# Redesigning a minibinder against RecX

The target is the regulatory protein RecX from Roseburia, or possibly one domain of it. Its binding site is mostly helical, a long surface of aliphatic and aromatic side chains interspersed with polar and charged ones.

Target sequence: MLNVNEGHNKELMEQCQALKEYAIYVARVRKYTSEMNLNDAVARAIDECIKEGILVEFLRKNRSEVKMVSILEYDKEWEEKKLRKAEYEAGKNDVIRNMYRLGYSKEKIAEAVDKTIEEVEKVCKE

The binder has 65 residues, forming two helices joined by a loop.

Starting sequence: SLYFFKFTYKEFLKFAENLKENLREALEDEGGDESGLTEEEIDAILEMMEEVKEEFADLLEEFFN

This is the structural model for those sequences.
Amino acid sequence: MLNVNEGHNKELMEQCQALKEYAIYVARVRKYTSEMNLNDAVARAIDECIKEGILVEFLRKNRSEVKMVSILEYDKEWEEKKLRKAEYEAGKNDVIRNMYRLGYSKEKIAEAVDKTIEEVEKVCKE
Amino acid sequence: SLYFFKFTYKEFLKFAENLKENLREALEDEGGDESGLTEEEIDAILEMMEEVKEEFADLLEEFFN
Repeated sequence: MLNVNEGHNKELMEQCQALKEYAIYVARVRKYTSEMNLNDAVARAIDECIKEGILVEFLRKNRSEVKMVSILEYDKEWEEKKLRKAEYEAGKNDVIRNMYRLGYSKEKIAEAVDKTIEEVEKVCKE
Repeated sequence: SLYFFKFTYKEFLKFAENLKENLREALEDEGGDESGLTEEEIDAILEMMEEVKEEFADLLEEFFN
């Protein structure tokens, strides 16, 4: 029986295989995000990848520990990002209304805030 | 699952950096065809790595938006 340990070459080939498996995992998560929220999509992709032998040791070792922590972090980070996005959009709307009161055309307003004329008109009608 | 997905992304970035380093070493070795990879194959691997990195990042960004 021949030793198949080529050192550098074997490691490189194993890494290339792992890259392909990462690609499959990410594509599986993307697939399920069209059908369910990200938490469920990730959980389903994990289960399927384990069954198919894709990234199995990584996913099993980290599934329980990381899943518990990620539920707590998910709620906090997601809520903070939603609030920050809402504040940013509210600020843009205030600028739109002020420019309109000052007599700027809707076209100039749209250029200034990087929005379509339709979006500017919607804000001005409020 | 978001923390697990973010953790997996961070682990992928470490993996990708190590793979780039090993690919660079394979190109610099003058021991013939020991790697078994041509320059064209290495380019294809690097392209796939960037595509996976981008899709990972896109999924995380969409989740937070």

All structures and binding effects here are computed estimates, untested by experiment. Each round applies substitutions to the template, the best design so far. Substituted residues belong to the binder, and the partners they touch belong to the target.

## Round 1: Ser1 to Thr, Glu11 to Leu

Ser1, at the binder's tip, rests against target Asn39 and Val42, while Glu11 in the first helix meets Phe58. The predicted binding outlook is negative.

The binder shifts, with Thr1 hydrogen bonding to Asp94 and Leu11 touching Phe58 and Leu59. Binder Leu2 loses its backbone hydrogen bond to Asn39, so the new placement may cost more than it gains.

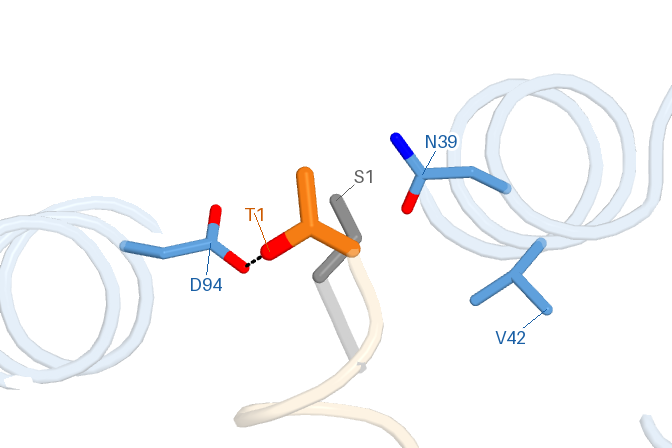
Ser1 to Thr, with the old binder overlaid on the new pose: old side chain gray, new orange, and target Asn39, Val42 and Asp94 blue. In every panel, a dashed line is a polar contact in that particular model; the text goes by what most predictions agree on, which may be fewer bonds.

## Round 2: Leu23 to Arg, Ala26 to Glu

In the first helix, Leu23 sits against target Leu12, which Ala26 only grazes. With both positions charged, binding drops sharply, per the model.

No reliable bound arrangement emerges. Charges probably fare poorly beside a leucine, which cannot replace the water they shed.

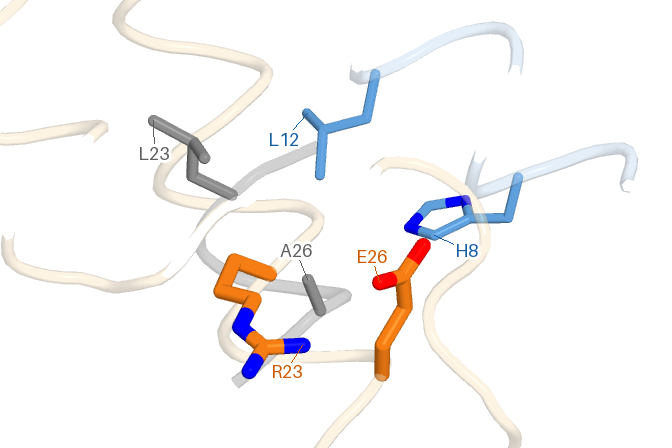
Leu23 to Arg and Ala26 to Glu, overlaid on the earlier pose beside target His8 and Leu12.

## Round 3: Ser1 to Arg, Ala26 to Asn

Two small residues grow: Ser1, beside target Asn39 and Val42, and Ala26, at the edge of Leu12. In the model, this renders the binder less sticky.

Asn26 reaches Leu12, but Arg1 keeps only Asn39. Trading the Val42 contact for a polar group against leucine may be unfavorable.

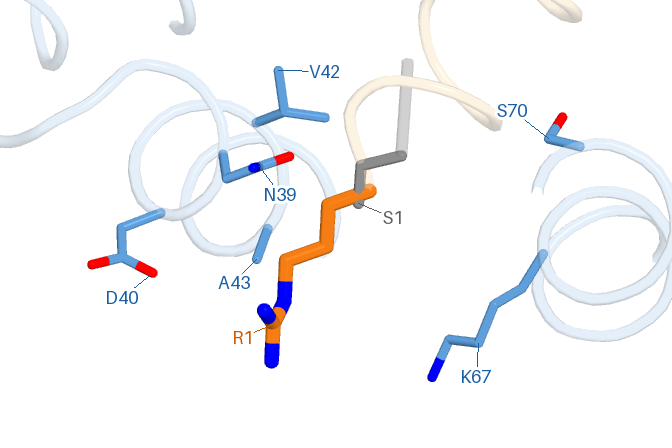
Ser1 to Arg near target Asn39, Asp40 and Val42.

## Round 4: Ser1 to Trp, Phe4 to Tyr

Ser1 touches target Asn39 and Val42, and Phe4 nestles among Ile46, Leu59, Asn62 and Val66. Grafting the pair onto the template loosens its predicted grip.

Trp1 adds Ala43 and Ile46 as partners, and Tyr4 hydrogen bonds to the backbone of target Leu59. These apparent gains leave the decline unexplained.

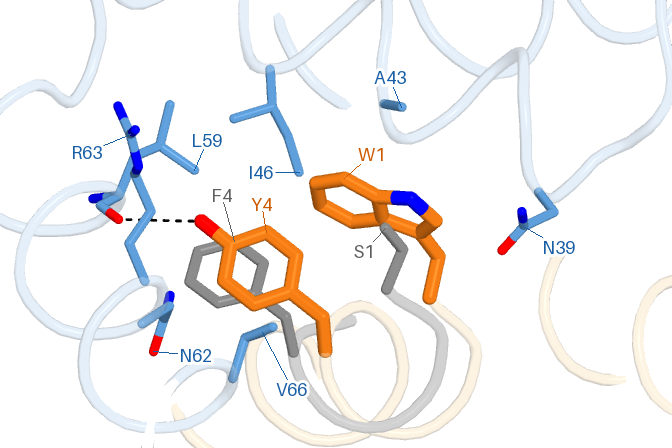
Ser1 to Trp and Phe4 to Tyr among target Asn39, Ile46, Leu59 and Asn62.

## Round 5: Ser1 to Tyr, Asn18 to His, Met48 to Tyr, Glu62 to Asp

Ser1 meets target Asn39 and Val42, and Asn18 hydrogen bonds to Gln15. In the second helix, Met48 covers Leu19 and Lys20, and Glu62 forms a salt bridge with Arg30. The modelled outlook is strongly negative.

Tyr1 and Tyr48 find contacts and Asp62 keeps the bridge, but His18 loses the hydrogen bond and binder Leu23 leaves Leu12. Those losses may contribute.

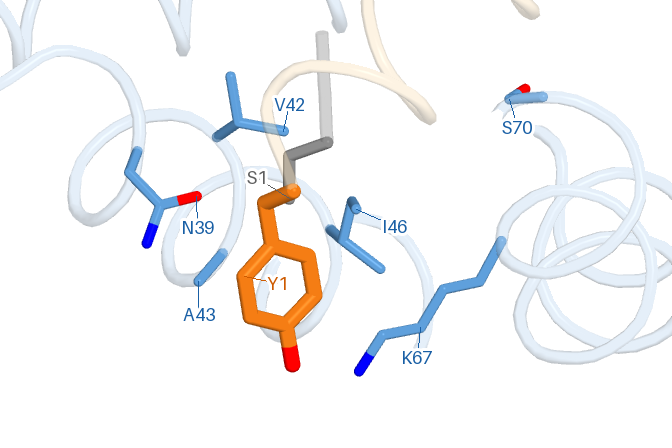
Ser1 to Tyr beside target Asn39, Val42 and Ala43.

## Round 6: Ser1 to Val, Phe64 to Thr

At opposite ends of the chain, Ser1 contacts target Asn39 and Val42, and Phe64 contacts Trp78 and Lys81. With these substitutions, computed binding drops.

Val1 retains both partners, Thr64 has no lasting one, and binder Leu23 again leaves Leu12. Reduced packing is a possible cause.

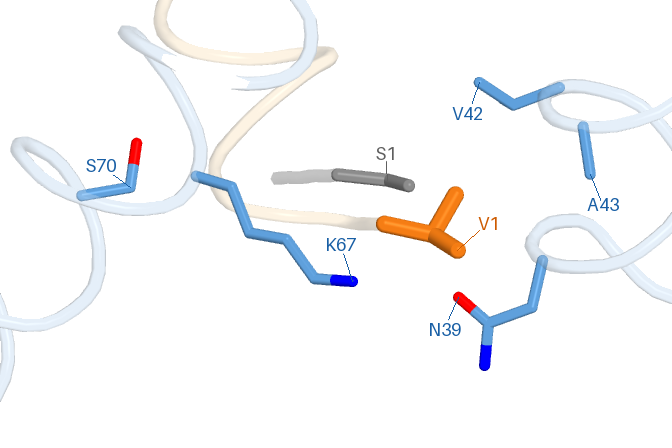
Ser1 to Val beside target Asn39 and Val42.

## Round 7: Phe5 to Val, Glu55 to Asp

Phe5 lies against target Tyr25, Val29 and Val42, while Glu55 touches Val26 and pairs with Arg30. Shortening both leaves the binder about as sticky as before in the model, and the template stays.

Val5 only brushes the target, but Asp55 preserves the salt bridge. New packing by binder Phe4 and Phe56 may compensate for the missing ring.

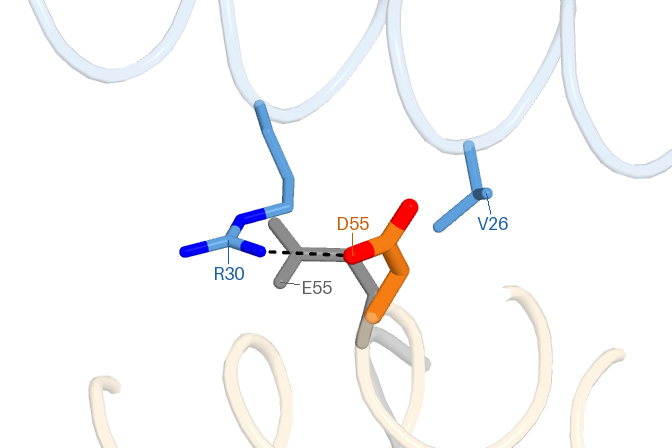
Glu55 to Asp with target Val26 and Arg30.

## Round 8: Phe4 to Ile, Met48 to Leu

Phe4 contacts target Ile46, Leu59, Asn62 and Val66, and Met48 spans Leu19 and Lys20. Grafting in these branched residues leaves the predicted grip essentially unchanged, so neither is kept.

Ile4 retains only Ile46, and Leu48 only Leu19. The other contacts apparently add little.

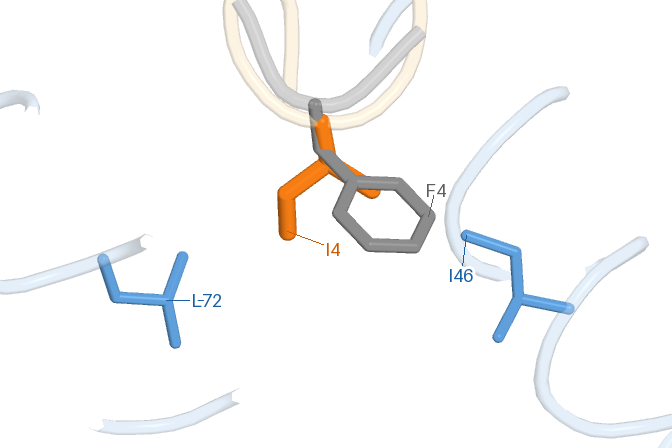
Phe4 to Ile near target Ile46 and Leu72, with the old binder overlaid on the new pose.

## Round 9: Leu2 to Val, Glu11 to Asp, Phe12 to Ser, Leu59 to Phe

Leu2's backbone hydrogen bonds to target Asn39, and Glu11 meets Phe58. Phe12 covers Leu19 and Tyr22, while binder Leu59 rests on Val29 and Arg30. The computed outlook is very poor.

The model cannot place the binder reliably. Replacing a hydrophobic ring with small, polar serine is a plausible cause, though four simultaneous substitutions obscure the blame.

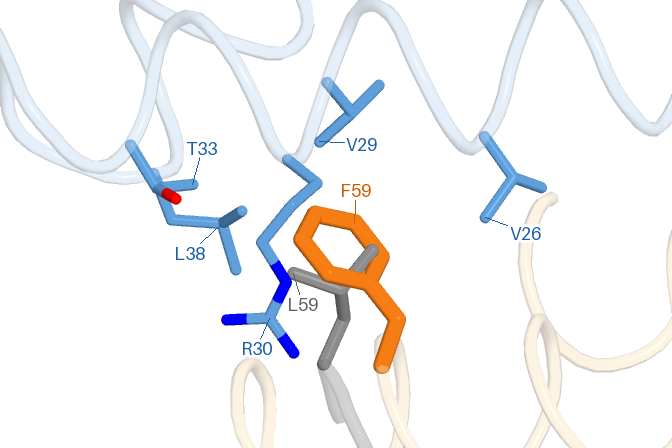
Leu59 to Phe, overlaid on the earlier pose near target Val29 and Arg30.

## Round 10: Glu11 to Gln, Phe12 to Met, Phe15 to Ile, Glu62 to Lys

Glu11 touches target Phe58, and Glu62 pairs with Arg30. Both phenylalanines cover Leu19 and Tyr22, with Phe15 also reaching Gln15 and Ala18. Binding falls steeply, per the model.

Again there is no dependable placement. Lys62 may repel Arg30, and removing both rings may hollow out the interface.

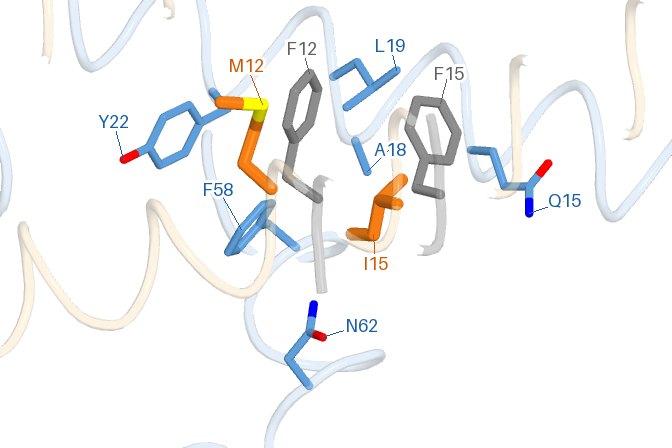
Phe12 to Met and Phe15 to Ile near target Gln15, Leu19 and Tyr22.

## Round 11: Phe15 to Glu, Leu37 to Ile

Phe15 spans target Gln15, Ala18, Leu19 and Tyr22, and Leu37 in the loop meets Leu12 and Met13. The modelled binder comes out about equally sticky, so the template stands.

Glu15 keeps only Tyr22, and Ile37 loses steady contact. Gains elsewhere, including a hydrogen bond from binder Ser1 to Glu73, may offset this.

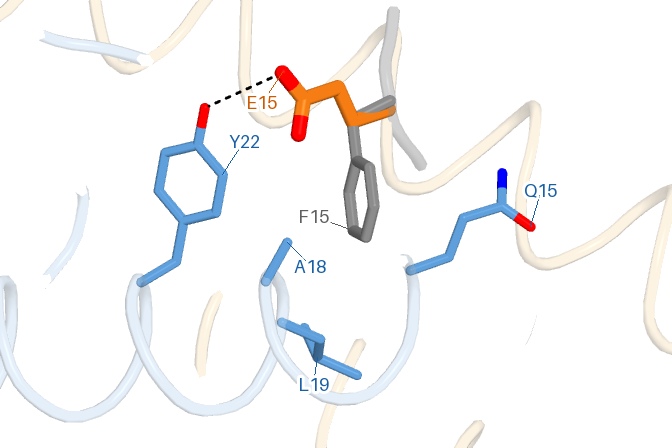
Phe15 to Glu with target Gln15, Ala18, Leu19 and Tyr22.

## Round 12: Thr8 to Ile, Met49 to Ile, Leu59 to Ile, Phe64 to Asn

Thr8 touches target Tyr25 and Phe58. On the second helix, Met49 meets Leu19, Leu59 meets Val29 and Arg30, and Phe64 meets Trp78 and Lys81. Grafting in all four hardly alters the predicted grip, and none carries forward.

Ile8 adds Tyr22, Ile49 keeps Leu19, Ile59 keeps Val29, and Asn64 disengages. Gains and losses may cancel.

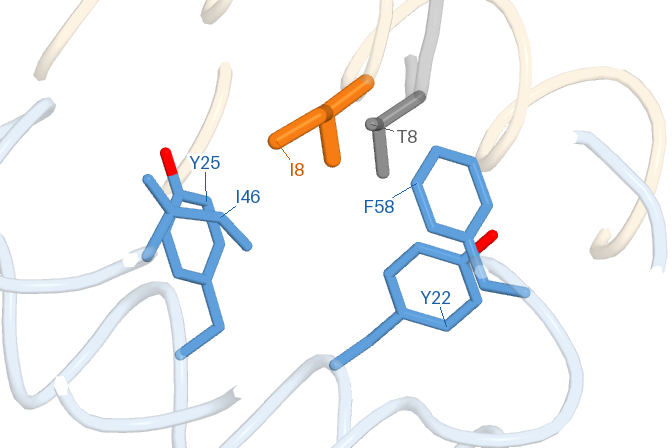
Thr8 to Ile among target Tyr22, Tyr25, Ile46 and Phe58.

## Round 13: Phe4 to Ile, Thr8 to Ile, Phe15 to Leu, Gly36 to Ile

Phe4 sits by target Ile46 and Val66, Thr8 by Tyr25 and Phe58, and Phe15 by Leu19 and Tyr22. Gly36 in the loop skims Asn9. The predicted outlook is positive, and this design becomes the template.

Ile4 moves to Val69, Ile8 adds Tyr22, and Leu15 keeps the old ring's partners. Ile36 now lies against Asn9, Leu12 and Met13. Added hydrophobic coverage plausibly helps. Ile4 and Ile8 appeared in neutral variants, which hints at Ile36 or Leu15, but no substitution is isolated.

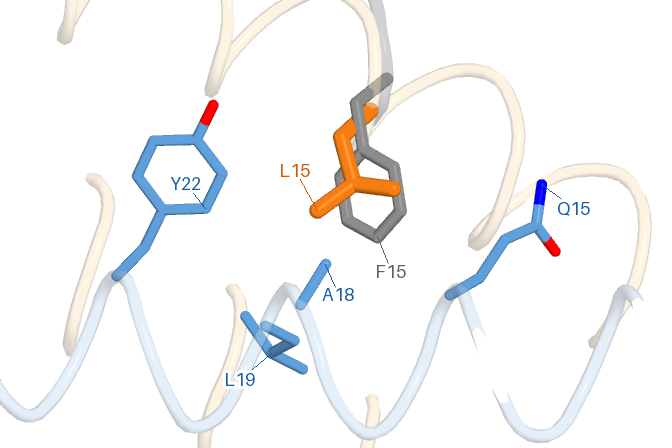
Phe15 to Leu with target Gln15, Ala18, Leu19 and Tyr22.

## Round 14: Asp58 to Glu, Leu59 to Ile

Asp58 scarcely reaches target Arg30, while binder Leu59 leans on Val29 and Arg30. Binding holds steady, per the model, and the template is retained.

The longer Glu58 forms a salt bridge with Arg30 as Ile59 withdraws from it, possibly an even trade.

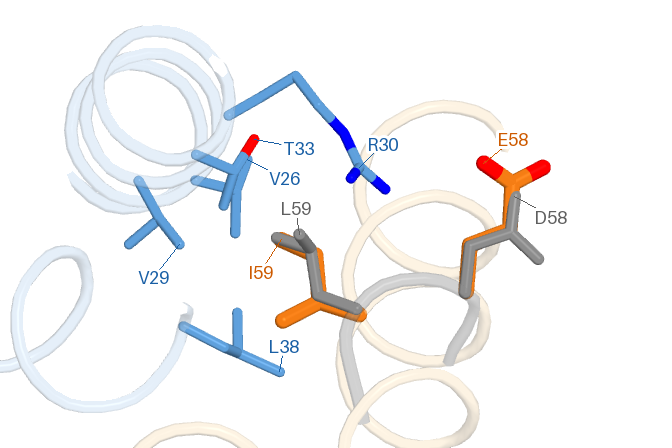
Asp58 to Glu and Leu59 to Ile near target Val29 and Arg30.

## Round 15: Phe7 to Leu, Asp29 to Leu

In the first helix, Phe7 touches target Phe58 and Asn62, while Asp29 has no regular partner. The pair renders the binder stickier in the model, and both join the template.

Leu7 keeps those contacts and adds Glu65, and binder Asn22 gains His8. Leu29 stays off the interface, but leucine favors helices more than aspartate does. Better fit or a steadier helix could be responsible.

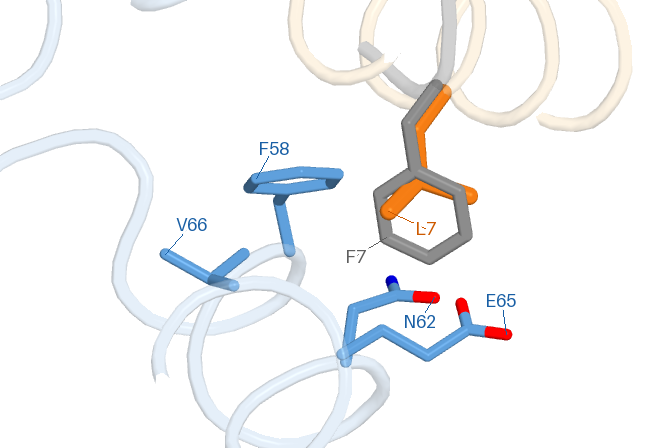
Phe7 to Leu with target Phe58, Asn62 and Glu65.

## Round 16: Lys10 to Arg, Leu59 to Ile

Lys10 has no steady partner, and binder Leu59 contacts target Val29 and Arg30. Grafting on these conservative substitutions leaves the expected grip about the same, so neither stays.

Arg10 just brushes Asn62, and Ile59 meets Val26 and Val29. Similar chemistry probably does a similar job.

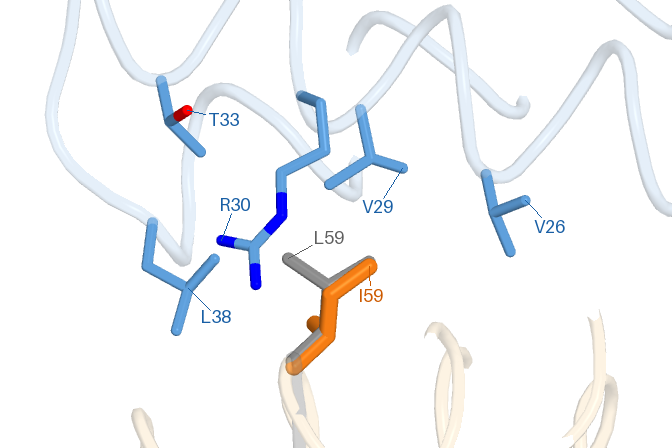
Leu59 to Ile near target Val26, Val29 and Arg30.

## Round 17: Ile36 to Glu, Glu55 to Lys, Asp58 to Glu, Leu59 to Lys

Ile36 rests on target Asn9 and Met13. The other three surround Arg30, with Glu55 forming a salt bridge and Leu59 also covering Val29. The predicted outlook is sharply negative.

No trustworthy complex emerges. Two lysines likely repel Arg30, while charges at binder positions 36 and 59 may spoil hydrophobic packing.

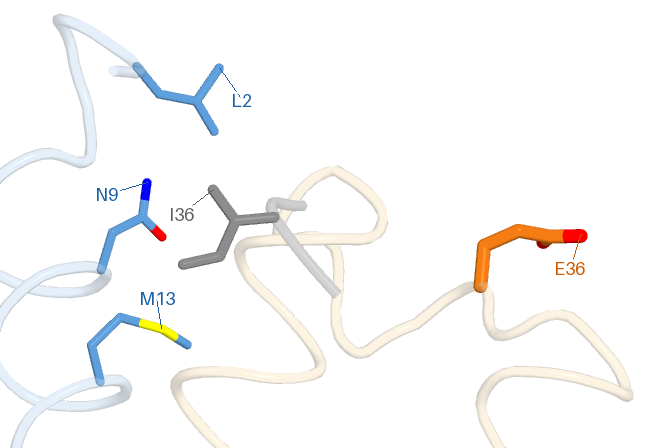
Ile36 to Glu, overlaid on the earlier pose near target Leu2, Asn9 and Met13.

## Round 18: Leu59 to Ile, Glu62 to Met

Binder Leu59 touches target Val29 and Arg30, and Glu62 pairs with that arginine. Modelled binding stays level, and the template is unchanged.

Ile59 keeps Val29, and Met62 exchanges the salt bridge for contact with Leu38. That bridge seems replaceable, perhaps because binder Glu55 supplies another.

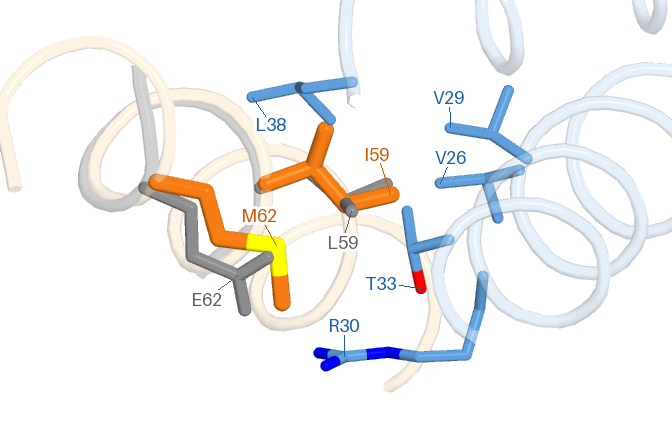
Leu59 to Ile and Glu62 to Met near target Val29, Arg30 and Leu38.

## What RecX wants from a binder

The best design comes from round 15 and is predicted to bind better than the start, with a confidently modelled interface. It carries Phe4 to Ile, Phe7 to Leu, Thr8 to Ile, Phe15 to Leu, Asp29 to Leu and Gly36 to Ile.

Final sequence: SLYIFKLIYKEFLKLAENLKENLREALELEGGDESILTEEEIDAILEMMEEVKEEFADLLEEFFN

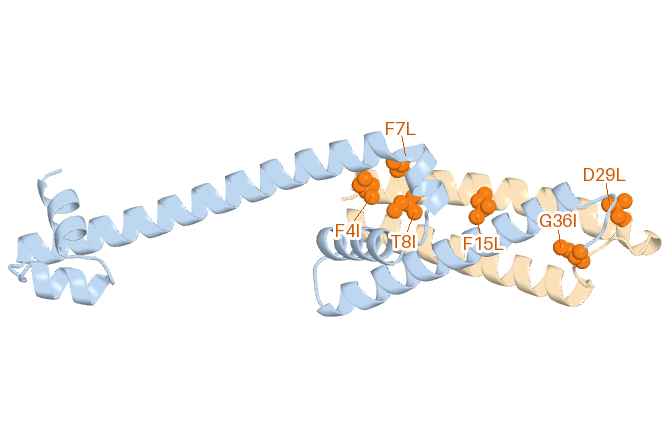
The final complex, with the target pale blue, the binder pale orange and side chains that differ from the start as orange spheres.

The predictions favor a long hydrophobic face. Binder Ile8, Phe12, Leu15, Val52 and Phe56 surround target Tyr22, while binder Leu19, Met48 and Met49 cover target Leu19. Binder Leu23, Ile36 and Leu37 extend that face over target Leu12 and Met13. Branched aliphatic side chains suit binder positions 4, 7, 8, 15 and 36, although their benefits appear only in combination.

Among polar contacts, the models favor keeping binder Asn18 and Asn22 beside target Gln15, and an acid at position 55 facing target Arg30. Nearby, binder position 59 accepts leucine or isoleucine, and position 62 tolerates methionine.

The predictions disfavor lysines around target Arg30, charges at binder positions 23 and 26, replacing binder Phe12, and enlarging binder Ser1. Each warning rests on grouped substitutions, so the individual causes remain inferences.